# Nanobody designs against a Haematococcus lacustris TPR_REGION domain-containing protein

The target was a TPR_REGION domain-containing protein from Haematococcus lacustris.

Target sequence: MVGETGDEGSSSQASQEEEELPSYEFRFECAKLLLELDESTETAVEVLQSLVEEDDTNPDVWQLLSLALYSGHQYEEALEAIVRGQSLMRRMRVPKADPHWAGFEELAGAVKDAMGQEAAALGEAGIKGTA

Starting nanobody, numbered sequentially along its chain: QVQLQESGGGLVQAGGSLRLSCAASGRTDDIRVYAWFRQTPGKEREFVAAIYLSVDVELYADSVKGRLTISRGNAKNTVSLQMNVLKPDDTAVYYCAARQRSGNSYYVYWGQGTQVTVSS

The predicted pose of the binder on its target:
């Protein structure tokens, strides 16, 4: 009885890059570029949402998702992402000097300003609900 | 369809307090935002406060910050506006509004309003 056990685990160079998603980090960098193009904000949101579904422990990704949602006028969703990013940083005990805190706070201010302007405009326009 | 009913308005002396309530009925699923507006005769309707339910974020007009507080009511589908240290300038009809999400669209509903009168 020979025991030539599979030593084929060596991996190989298989390859299927077409079958694998690109790395998490590559996808994050792609999302940044999509936001710079401006016309691709919706795609950037989709990429970033998939990244947080895969791994929700990265404050940089939450911050960029918040920015992408804000740029796409999805203000409630942007605030939700900001709150989740801040909650993550609190659970990680990130020091108060860390610049992500100021980044989230600045973005929250911008989103709330836009929401306030939107809410005030509703009072002027008086949109009717329809069945 | 959503119907909104305000209550709690009335006459109060300056420095006093009132608590307004707004109850939503009908198809209230996916209401994401409640807001209060107010209007004095001859002026445009003015934003007062909003609460965004999914994120529990409260927004206020500068003119009411620190004196008025929006919050969820005790009953389901209700919101309250606690109004403290009231001034004659706060005299207005107060309207509840709700914003409901349906797919990628939003619908806004308004109540009939409740009068708040603050006397000197």
């Amino acid at each position: 009885m020979v025991g030539e056990t599979g030593d084929e685990g060596s991996s190989s160079q298989a390859s299927q890059e077409e079958e694998e998603l690109p790395s998490y980090e590559f996808r994050f960098e792609c999302a940044k570029l999509l936001l710079e193009l401006d016309e691709s904000t919706e795609t950037a949101v989709e990429v970033l949402q998939s990244l947080v579904e895969e791994d929700d422990t990265n404050p940089d990704v939450w911050q960029l998702l918040s920015l992408a949602l804000y740029s796409g006028h999805q203000y409630e969703e942007a605030l939700e992402a900001i709150v989740r990013g801040q909650s993550l940083m609190r659970r990680m005990r990130v020091p108060k000097a860390d610049p992500h805190w100021a980044g989230f706070e600045e973005l929250a201010g911008a989103v709330k300003d836009a929401m306030g302007q939107e809410a005030a405009a509703l009072g002027e326009a008086g949109i009717k609900g329809t069945a | 369809q959503v119907q909104l009913q305000e209550s709690g308005g009335g006459l109060v002396q300056a420095g006093g307090s009132l608590r307004l309530s707004c109850a939503a009925s009908g198809r209230t699923d996916d209401i994401r935002v409640y807001a209060w507006f107010r209007q004095t005769p001859g002026k445009e309707r003015e934003f007062v406060a909003a609460i965004y339910l999914s994120v529990d974020v409260e927004l206020y007009a500068d003119s009411v910050k620190g004196r008025l507080t929006i919050s969820r009511g005790n009953a389901k589908n209700t919101v309250s506006l606690q109004m403290n240290v009231l001034k004659p300038d706060d005299t207005a009809v107060y309207y509840c509004a709700a914003r409901q999400r349906s797919g990628n669209s939003y619908y806004v509903y308004w109540g009939q309003g409740t009068q708040v009168t603050v006397s000197s």

All structures and outcomes described here were computed predictions of the binding interface, not measurements.

## p.Arg101Asn + p.Val108Arg

The first design changed two CDR3 residues of the binder: Arg101, which formed a salt bridge with target Glu77, and Val108, which rested against target Leu122. It scored below the starting design, which remained the baseline. The nanobody could no longer be placed reliably on the target. Removing a charge pair or bringing a charge next to leucine could each have been responsible.

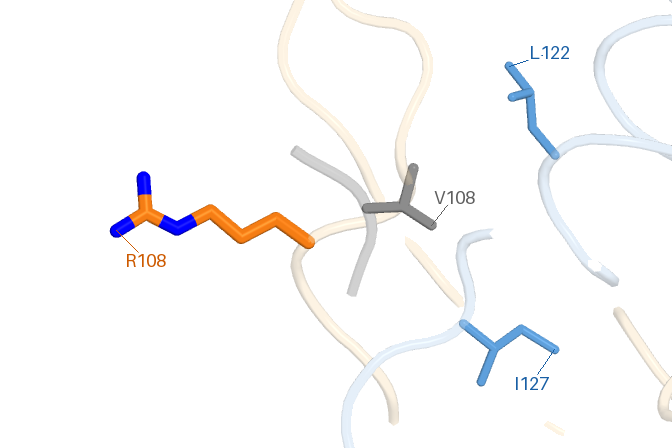
Binder p.Val108Arg with target Leu122 and Ile127, showing the old side chain in gray, the new one in orange and target residues in blue. Dashes in these pictures mark polar contacts in a single prediction; the text counts only contacts that most of the models share.

## p.Val57Ile

In CDR2, Val57 lay against target Leu79, and isoleucine lengthened it by one carbon. Predicted affinity decreased. No dependable binding pose emerged, so contacts could not explain the loss, although the larger beta-branched side chain may have fitted awkwardly.

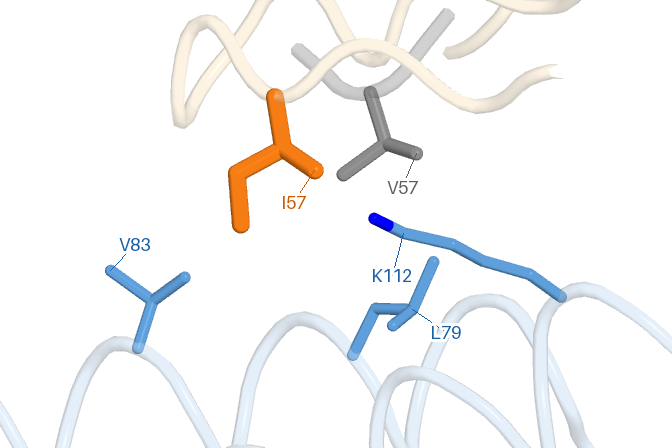
Binder p.Val57Ile with target Leu79, Val83 and Lys112.

## p.Tyr52Leu + p.Val57Leu

Leucine replaced both Tyr52, which contacted target Glu76 and Met115 from CDR2, and Val57, which contacted target Leu79. This design was predicted to bind more weakly than the baseline, and its placement was uncertain. Leucine lacks tyrosine's flat ring and hydroxyl, a plausible cost, but this comparison did not separate the two mutations.

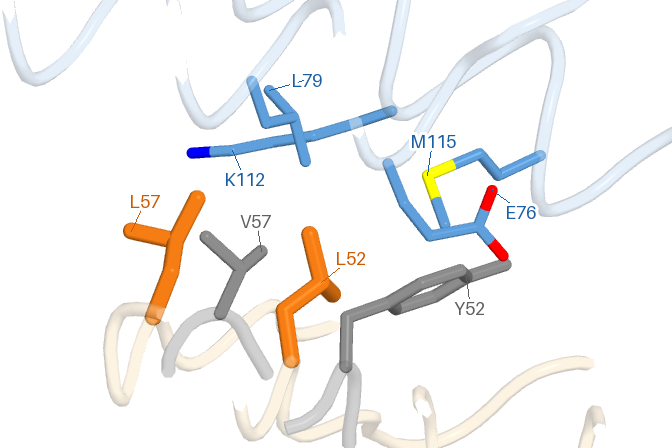
Binder p.Tyr52Leu + p.Val57Leu with target Glu76, Leu79, Lys112 and Met115.

## p.Val33Ile + p.Ser105Ile

Val33 in CDR1 only grazed target Glu76, while Ser105 in CDR3 had no lasting contact with the target. With isoleucine at both positions, the design scored above the baseline and replaced it.

Ile33 still only grazed target Glu76, Ile105 found no regular partner, and binder Val108 loosened its contact with target Leu122. These contacts did not explain the gain, and neither mutation could be credited alone.

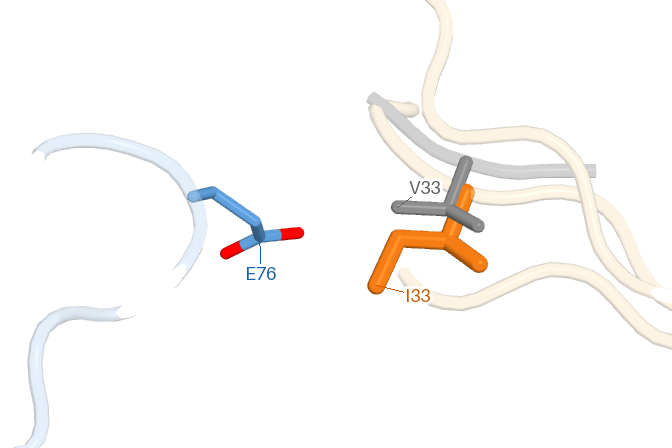
Binder p.Val33Ile with target Glu76.

## p.Ala50Pro + p.Ser54Lys

Both of these CDR2 residues made marginal contacts, Ala50 with target Ala119 and Ser54 with target Glu80. Predicted affinity decreased sharply, and the pair was dropped. The bound arrangement was unresolved. Proline removes a backbone hydrogen-bond donor and may have distorted the strand leading to binder Tyr52, though the long lysine could also have interfered.

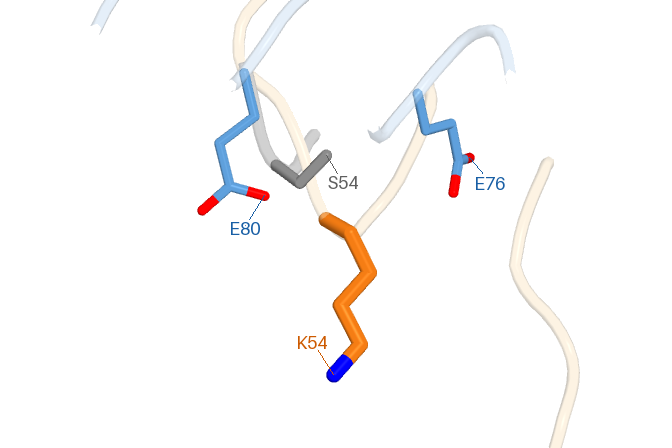
Binder p.Ser54Lys with target Glu76 and Glu80.

## p.Asp56Asn

This mutation removed the negative charge from Asp56, a CDR2 residue without a consistent target partner. The design scored about level with the baseline and was not kept. Asn56 likewise stayed out of contact, and binder Trp110 lost its contact with target Leu122. The charge at position 56 appeared to matter little, even against this acidic target.

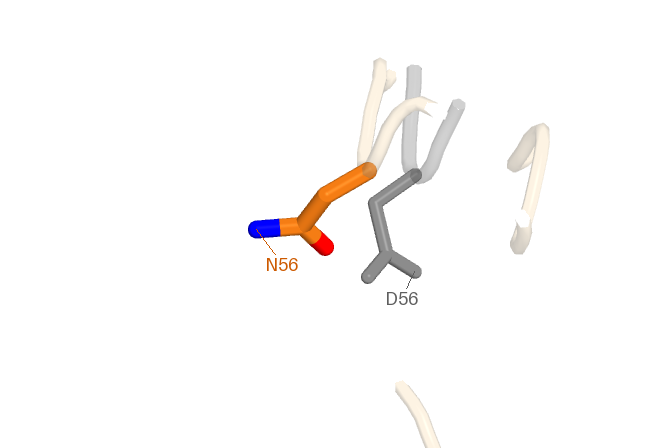
Binder p.Asp56Asn, with no target residue near enough to be drawn.

## p.Tyr52Ser + p.Arg99Lys

In the baseline, binder Tyr52 lay against target Glu76 and Met115 and hydrogen-bonded to the backbone of the latter. Arg99 in CDR3 formed a salt bridge with target Glu118 and touched target Leu122. With serine and lysine in their places, the design was expected to be a much weaker binder.

No trustworthy pose was obtained. Lysine preserved the positive charge whereas serine gave up the ring and its reach, which suggested position 52 as the larger cost without isolating it.

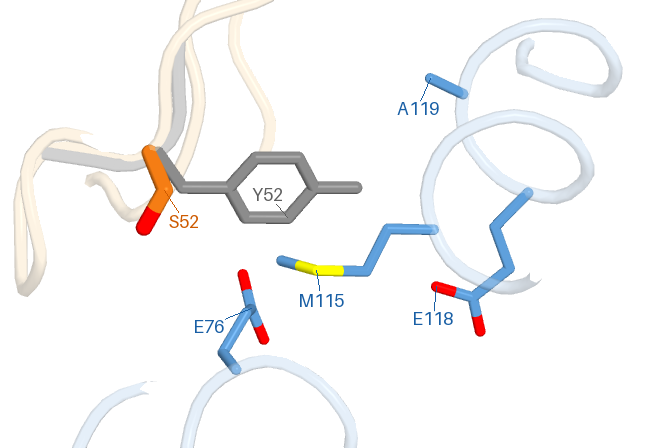
Binder p.Tyr52Ser, laid onto the earlier design's pose, with target Glu76, Met115, Glu118 and Ala119.

## p.Ile33Tyr + p.Tyr52Glu

Binder Ile33, in faint contact with target Glu76, became tyrosine, and binder Tyr52, the partner of target Glu76 and Met115, became glutamate. The result scored far below the baseline and had no well-defined placement. A carboxylate near target Glu76 and Glu118 would probably be repelled, and a ring at binder position 33 may have added crowding.

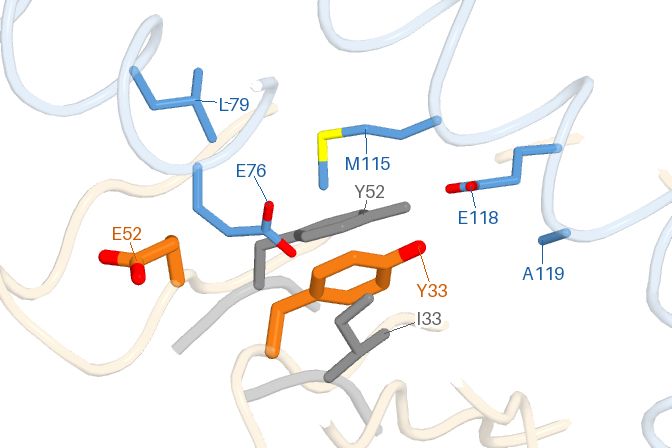
Binder p.Ile33Tyr + p.Tyr52Glu with target Glu76, Leu79, Met115, Glu118 and Ala119.

## p.Tyr52Leu + p.Leu59Ala

These mutations shrank two CDR2 side chains, Tyr52 and Leu59, that both met target Met115. Binding was predicted to be much weaker. The complex was too uncertain for new contacts to be assigned, but the pair likely removed nonpolar cover from the methionine, and leucine could not supply tyrosine's side-chain hydrogen bond.

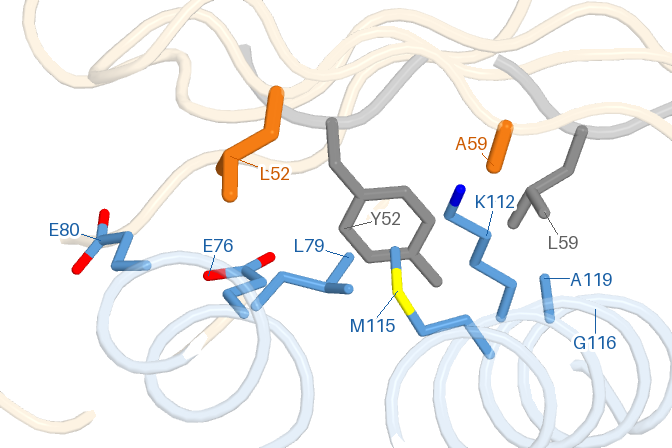
Binder p.Tyr52Leu + p.Leu59Ala with target residues including Glu76, Lys112, Met115 and Gly116.

## p.Tyr52Asn + p.Arg99Gly

Asparagine replaced binder Tyr52 beside target Glu76 and Met115, while glycine removed the Arg99 side chain that reached target Glu118 and Leu122. A large decrease in predicted affinity followed, with no reliable docked arrangement. Asparagine can hydrogen-bond but was probably too short to stand in for tyrosine, and glycine may have loosened the base of CDR3.

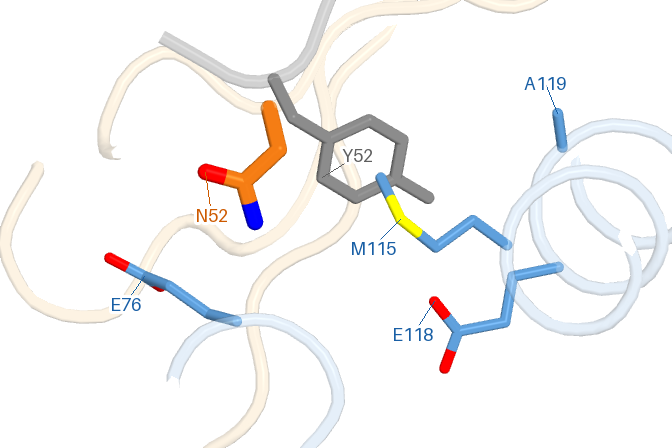
Binder p.Tyr52Asn with target Glu76, Met115, Glu118 and Ala119.

## p.Tyr52Val + p.Val108Ala

Here binder Tyr52, set against target Glu76 and Met115, became valine. Binder Val108, which only brushed target Leu122, Gly126, Gly129 and Thr130, became alanine. The design scored far below the baseline, and its binding mode was unclear. Given how little Val108 touched, the missing tyrosine was the likelier cause.

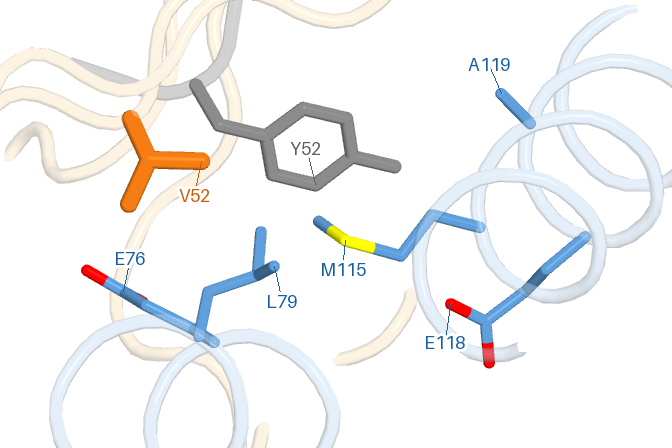
Binder p.Tyr52Val with target Glu76, Leu79, Met115, Glu118 and Ala119.

## p.Arg32His

Arg32 in CDR1 leaned on target Glu76, without forming a salt bridge in this baseline. With histidine there, the design was predicted to bind much more tightly and became the new baseline.

His32 kept the contact with target Glu76 and added a hydrogen bond to it. The shorter, less flexible side chain may have held a donor at a suitable distance from the glutamate, which arginine had not done in this setting despite its complementary charge.

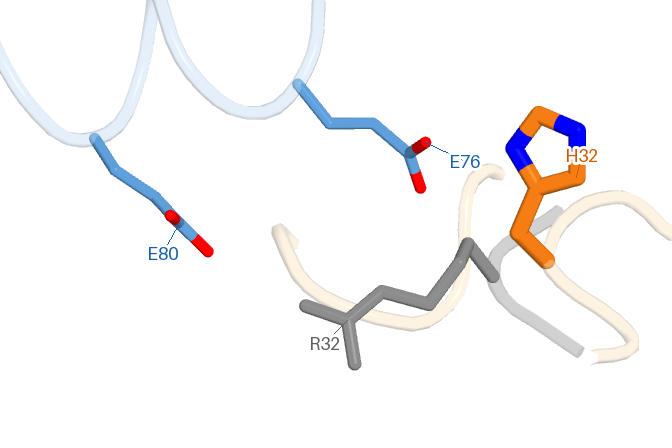
Binder p.Arg32His with target Glu76 and Glu80.

## p.His32Arg + p.Arg99Gln

Binder His32, hydrogen-bonded to target Glu76, reverted to arginine. Glutamine replaced binder Arg99, which lay along target Glu118 and Leu122 and formed a salt bridge with the former. Predicted affinity increased, and this design was carried forward as the baseline.

Gln99 stayed against target Leu122, while Arg32 now formed salt bridges with both Glu76 and Glu118 of the target. Binder Ser54 lost a hydrogen bond to target Glu76, and binder Val55 lost contact with target Leu79. The design differed from the earlier Arg32 baseline only by p.Arg99Gln, so that mutation accounted for the gain over it. A neutral residue at position 99 probably freed target Glu118 to pair with binder Arg32.

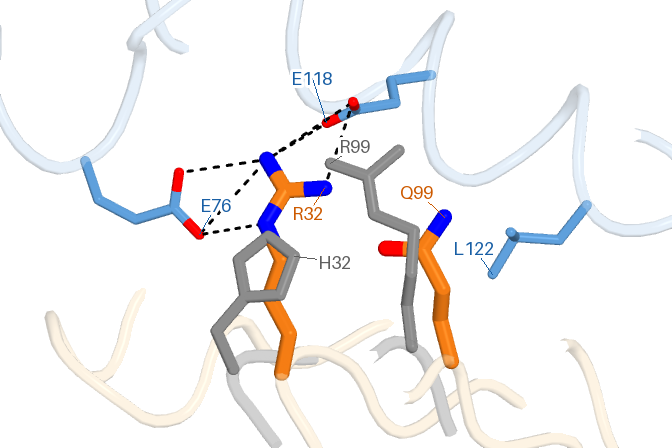
Binder p.His32Arg + p.Arg99Gln with target Glu76, Glu118 and Leu122.

## p.Tyr52Ile

Binder Tyr52 now contacted target Glu76 and Met115 and hydrogen-bonded to both the Met115 backbone and target Glu118. Changing it alone to isoleucine gave a design expected to be a far weaker binder.

Ile52 still touched target Glu76 and Met115 but made neither hydrogen bond. Nearby in the binder, Ser54 regained its bond to target Glu76, Val55 shifted from target Glu76 to Leu79, and Val57 parted from target Met115. Nonpolar contact alone therefore seemed insufficient at position 52, in line with every earlier replacement of the tyrosine.

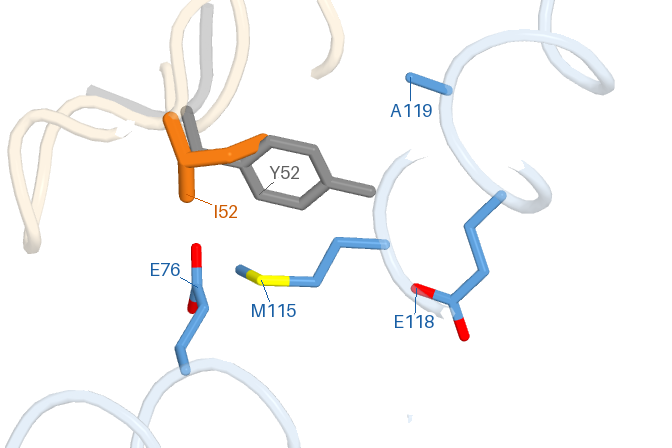
Binder p.Tyr52Ile with target Glu76, Met115, Glu118 and Ala119.

## p.Val57Leu + p.Arg101Lys

Binder Val57 sat against target Lys112 and Met115, while binder Arg101 no longer had a regular partner. These two conservative mutations left predicted affinity essentially unchanged, and the baseline stayed. Leu57 kept both contacts and Lys101 made no lasting one, but binder Leu59 lost touch with target Lys112 and Gly116. The larger Leu57 may have displaced its neighbor without adding anything useful.

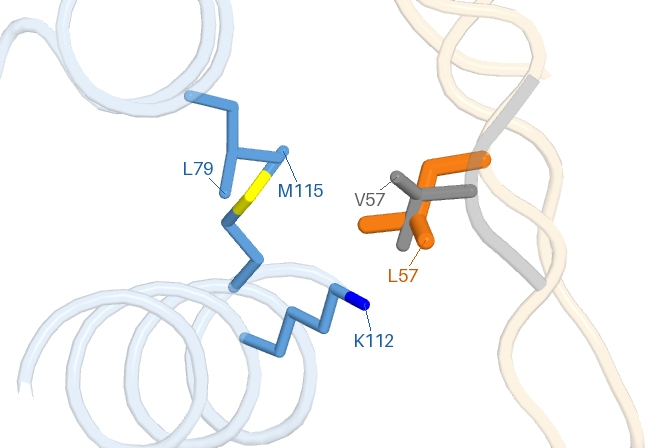
Binder p.Val57Leu with target Leu79, Lys112 and Met115.

## p.Tyr106Leu

Tyr106 in CDR3 made only glancing contact with Ile127, in a loop of the target. The leucine design scored about the same as the baseline and was not adopted. Leu106 had no persistent target contact, suggesting that the ring had contributed little.

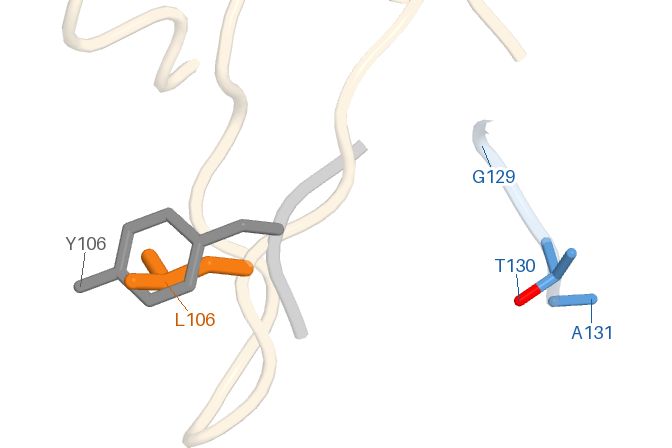
Binder p.Tyr106Leu with target Gly129, Thr130 and Ala131.

## p.Tyr106Lys

The same binder tyrosine, at the edge of target Ile127, was next changed to lysine. Predicted binding was comparable to that of the baseline, which was retained. Lys106 formed a salt bridge with target Glu118, but that glutamate already had binder Arg32 and Tyr52 as partners in the baseline. Another charge pair may have only repaid the cost of ordering and desolvating the lysine.

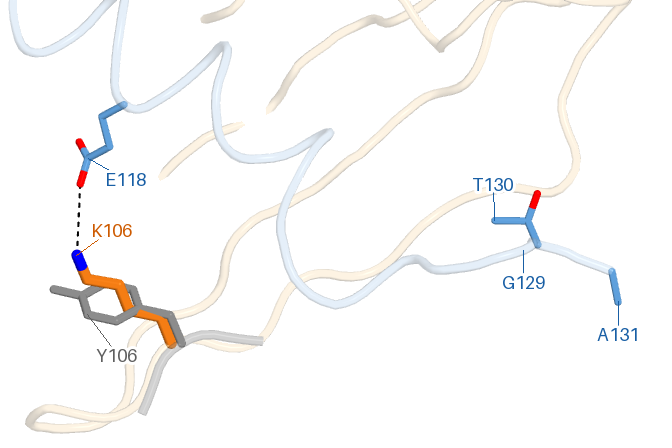
Binder p.Tyr106Lys with target Glu118, Gly129, Thr130 and Ala131.

## p.Ser54Tyr + p.Val57Leu

Two CDR2 residues were enlarged: Ser54, which lightly touched target Glu76, and Val57, which met target Lys112 and Met115. The design scored below the baseline.

Tyr54 found no stable partner, and Leu57 kept valine's contacts. Binder Tyr52 gained packing against target Glu118, while binder Leu59 again lost target Lys112 and Gly116. Since p.Val57Leu had been tolerated alongside p.Arg101Lys, the bulky Tyr54 was the more likely cause.

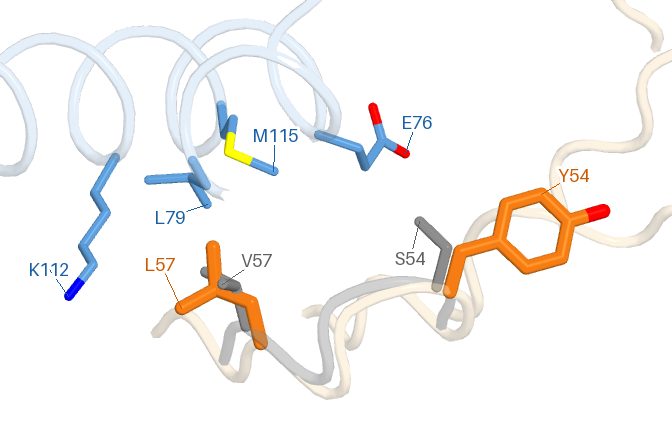
Binder p.Ser54Tyr + p.Val57Leu with target Glu76, Leu79, Lys112 and Met115.

## Final design: p.Val33Ile + p.Arg99Gln + p.Ser105Ile

The best design overall came from p.His32Arg + p.Arg99Gln and retained the earlier p.Val33Ile + p.Ser105Ile. It scored far above the starting nanobody, and its interface was predicted with confidence.

Final sequence: QVQLQESGGGLVQAGGSLRLSCAASGRTDDIRIYAWFRQTPGKEREFVAAIYLSVDVELYADSVKGRLTISRGNAKNTVSLQMNVLKPDDTAVYYCAAQQRSGNIYYVYWGQGTQVTVSS

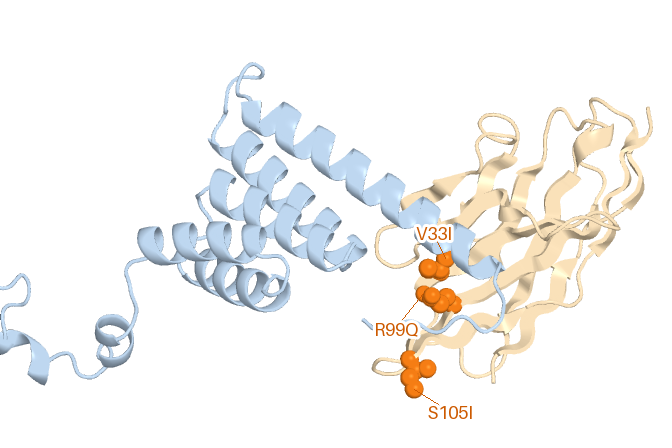
The whole final complex, with the target in pale blue, the binder in pale orange and side chains that differ from the start as orange spheres.

## What the predictions favored

On this largely helical site, the clearest preference was for tyrosine at binder position 52, lying against target Glu76 and Met115 and hydrogen-bonding to the Met115 backbone and target Glu118. Every design that replaced it scored lower, although only isoleucine was tested alone and no other aromatic residue was tried.

Target Glu76 and Glu118 were best served by binder Arg32 bridging both, with a neutral Gln99 against target Leu122. When the binder carried Arg99, histidine was much preferred to arginine at position 32. His32 with Gln99 remained untested.

Nonpolar binder side chains supplied the rest of the interface. In CDR2, Val55 met target Glu76 and Glu80, while Val57 and Leu59 covered target Lys112 and Met115. The framework aromatics Phe37, Phe47 and Trp110, which were never varied, together covered target Ala119, Ala120, Leu122 and Gly123.

The predictions argued against isoleucine at binder position 57 and, on the weaker evidence of paired mutations, against proline at 50, large residues at 54, alanine at 59 and arginine at 108. The changes tried at 56 and 106 made little difference, even when one added a salt bridge.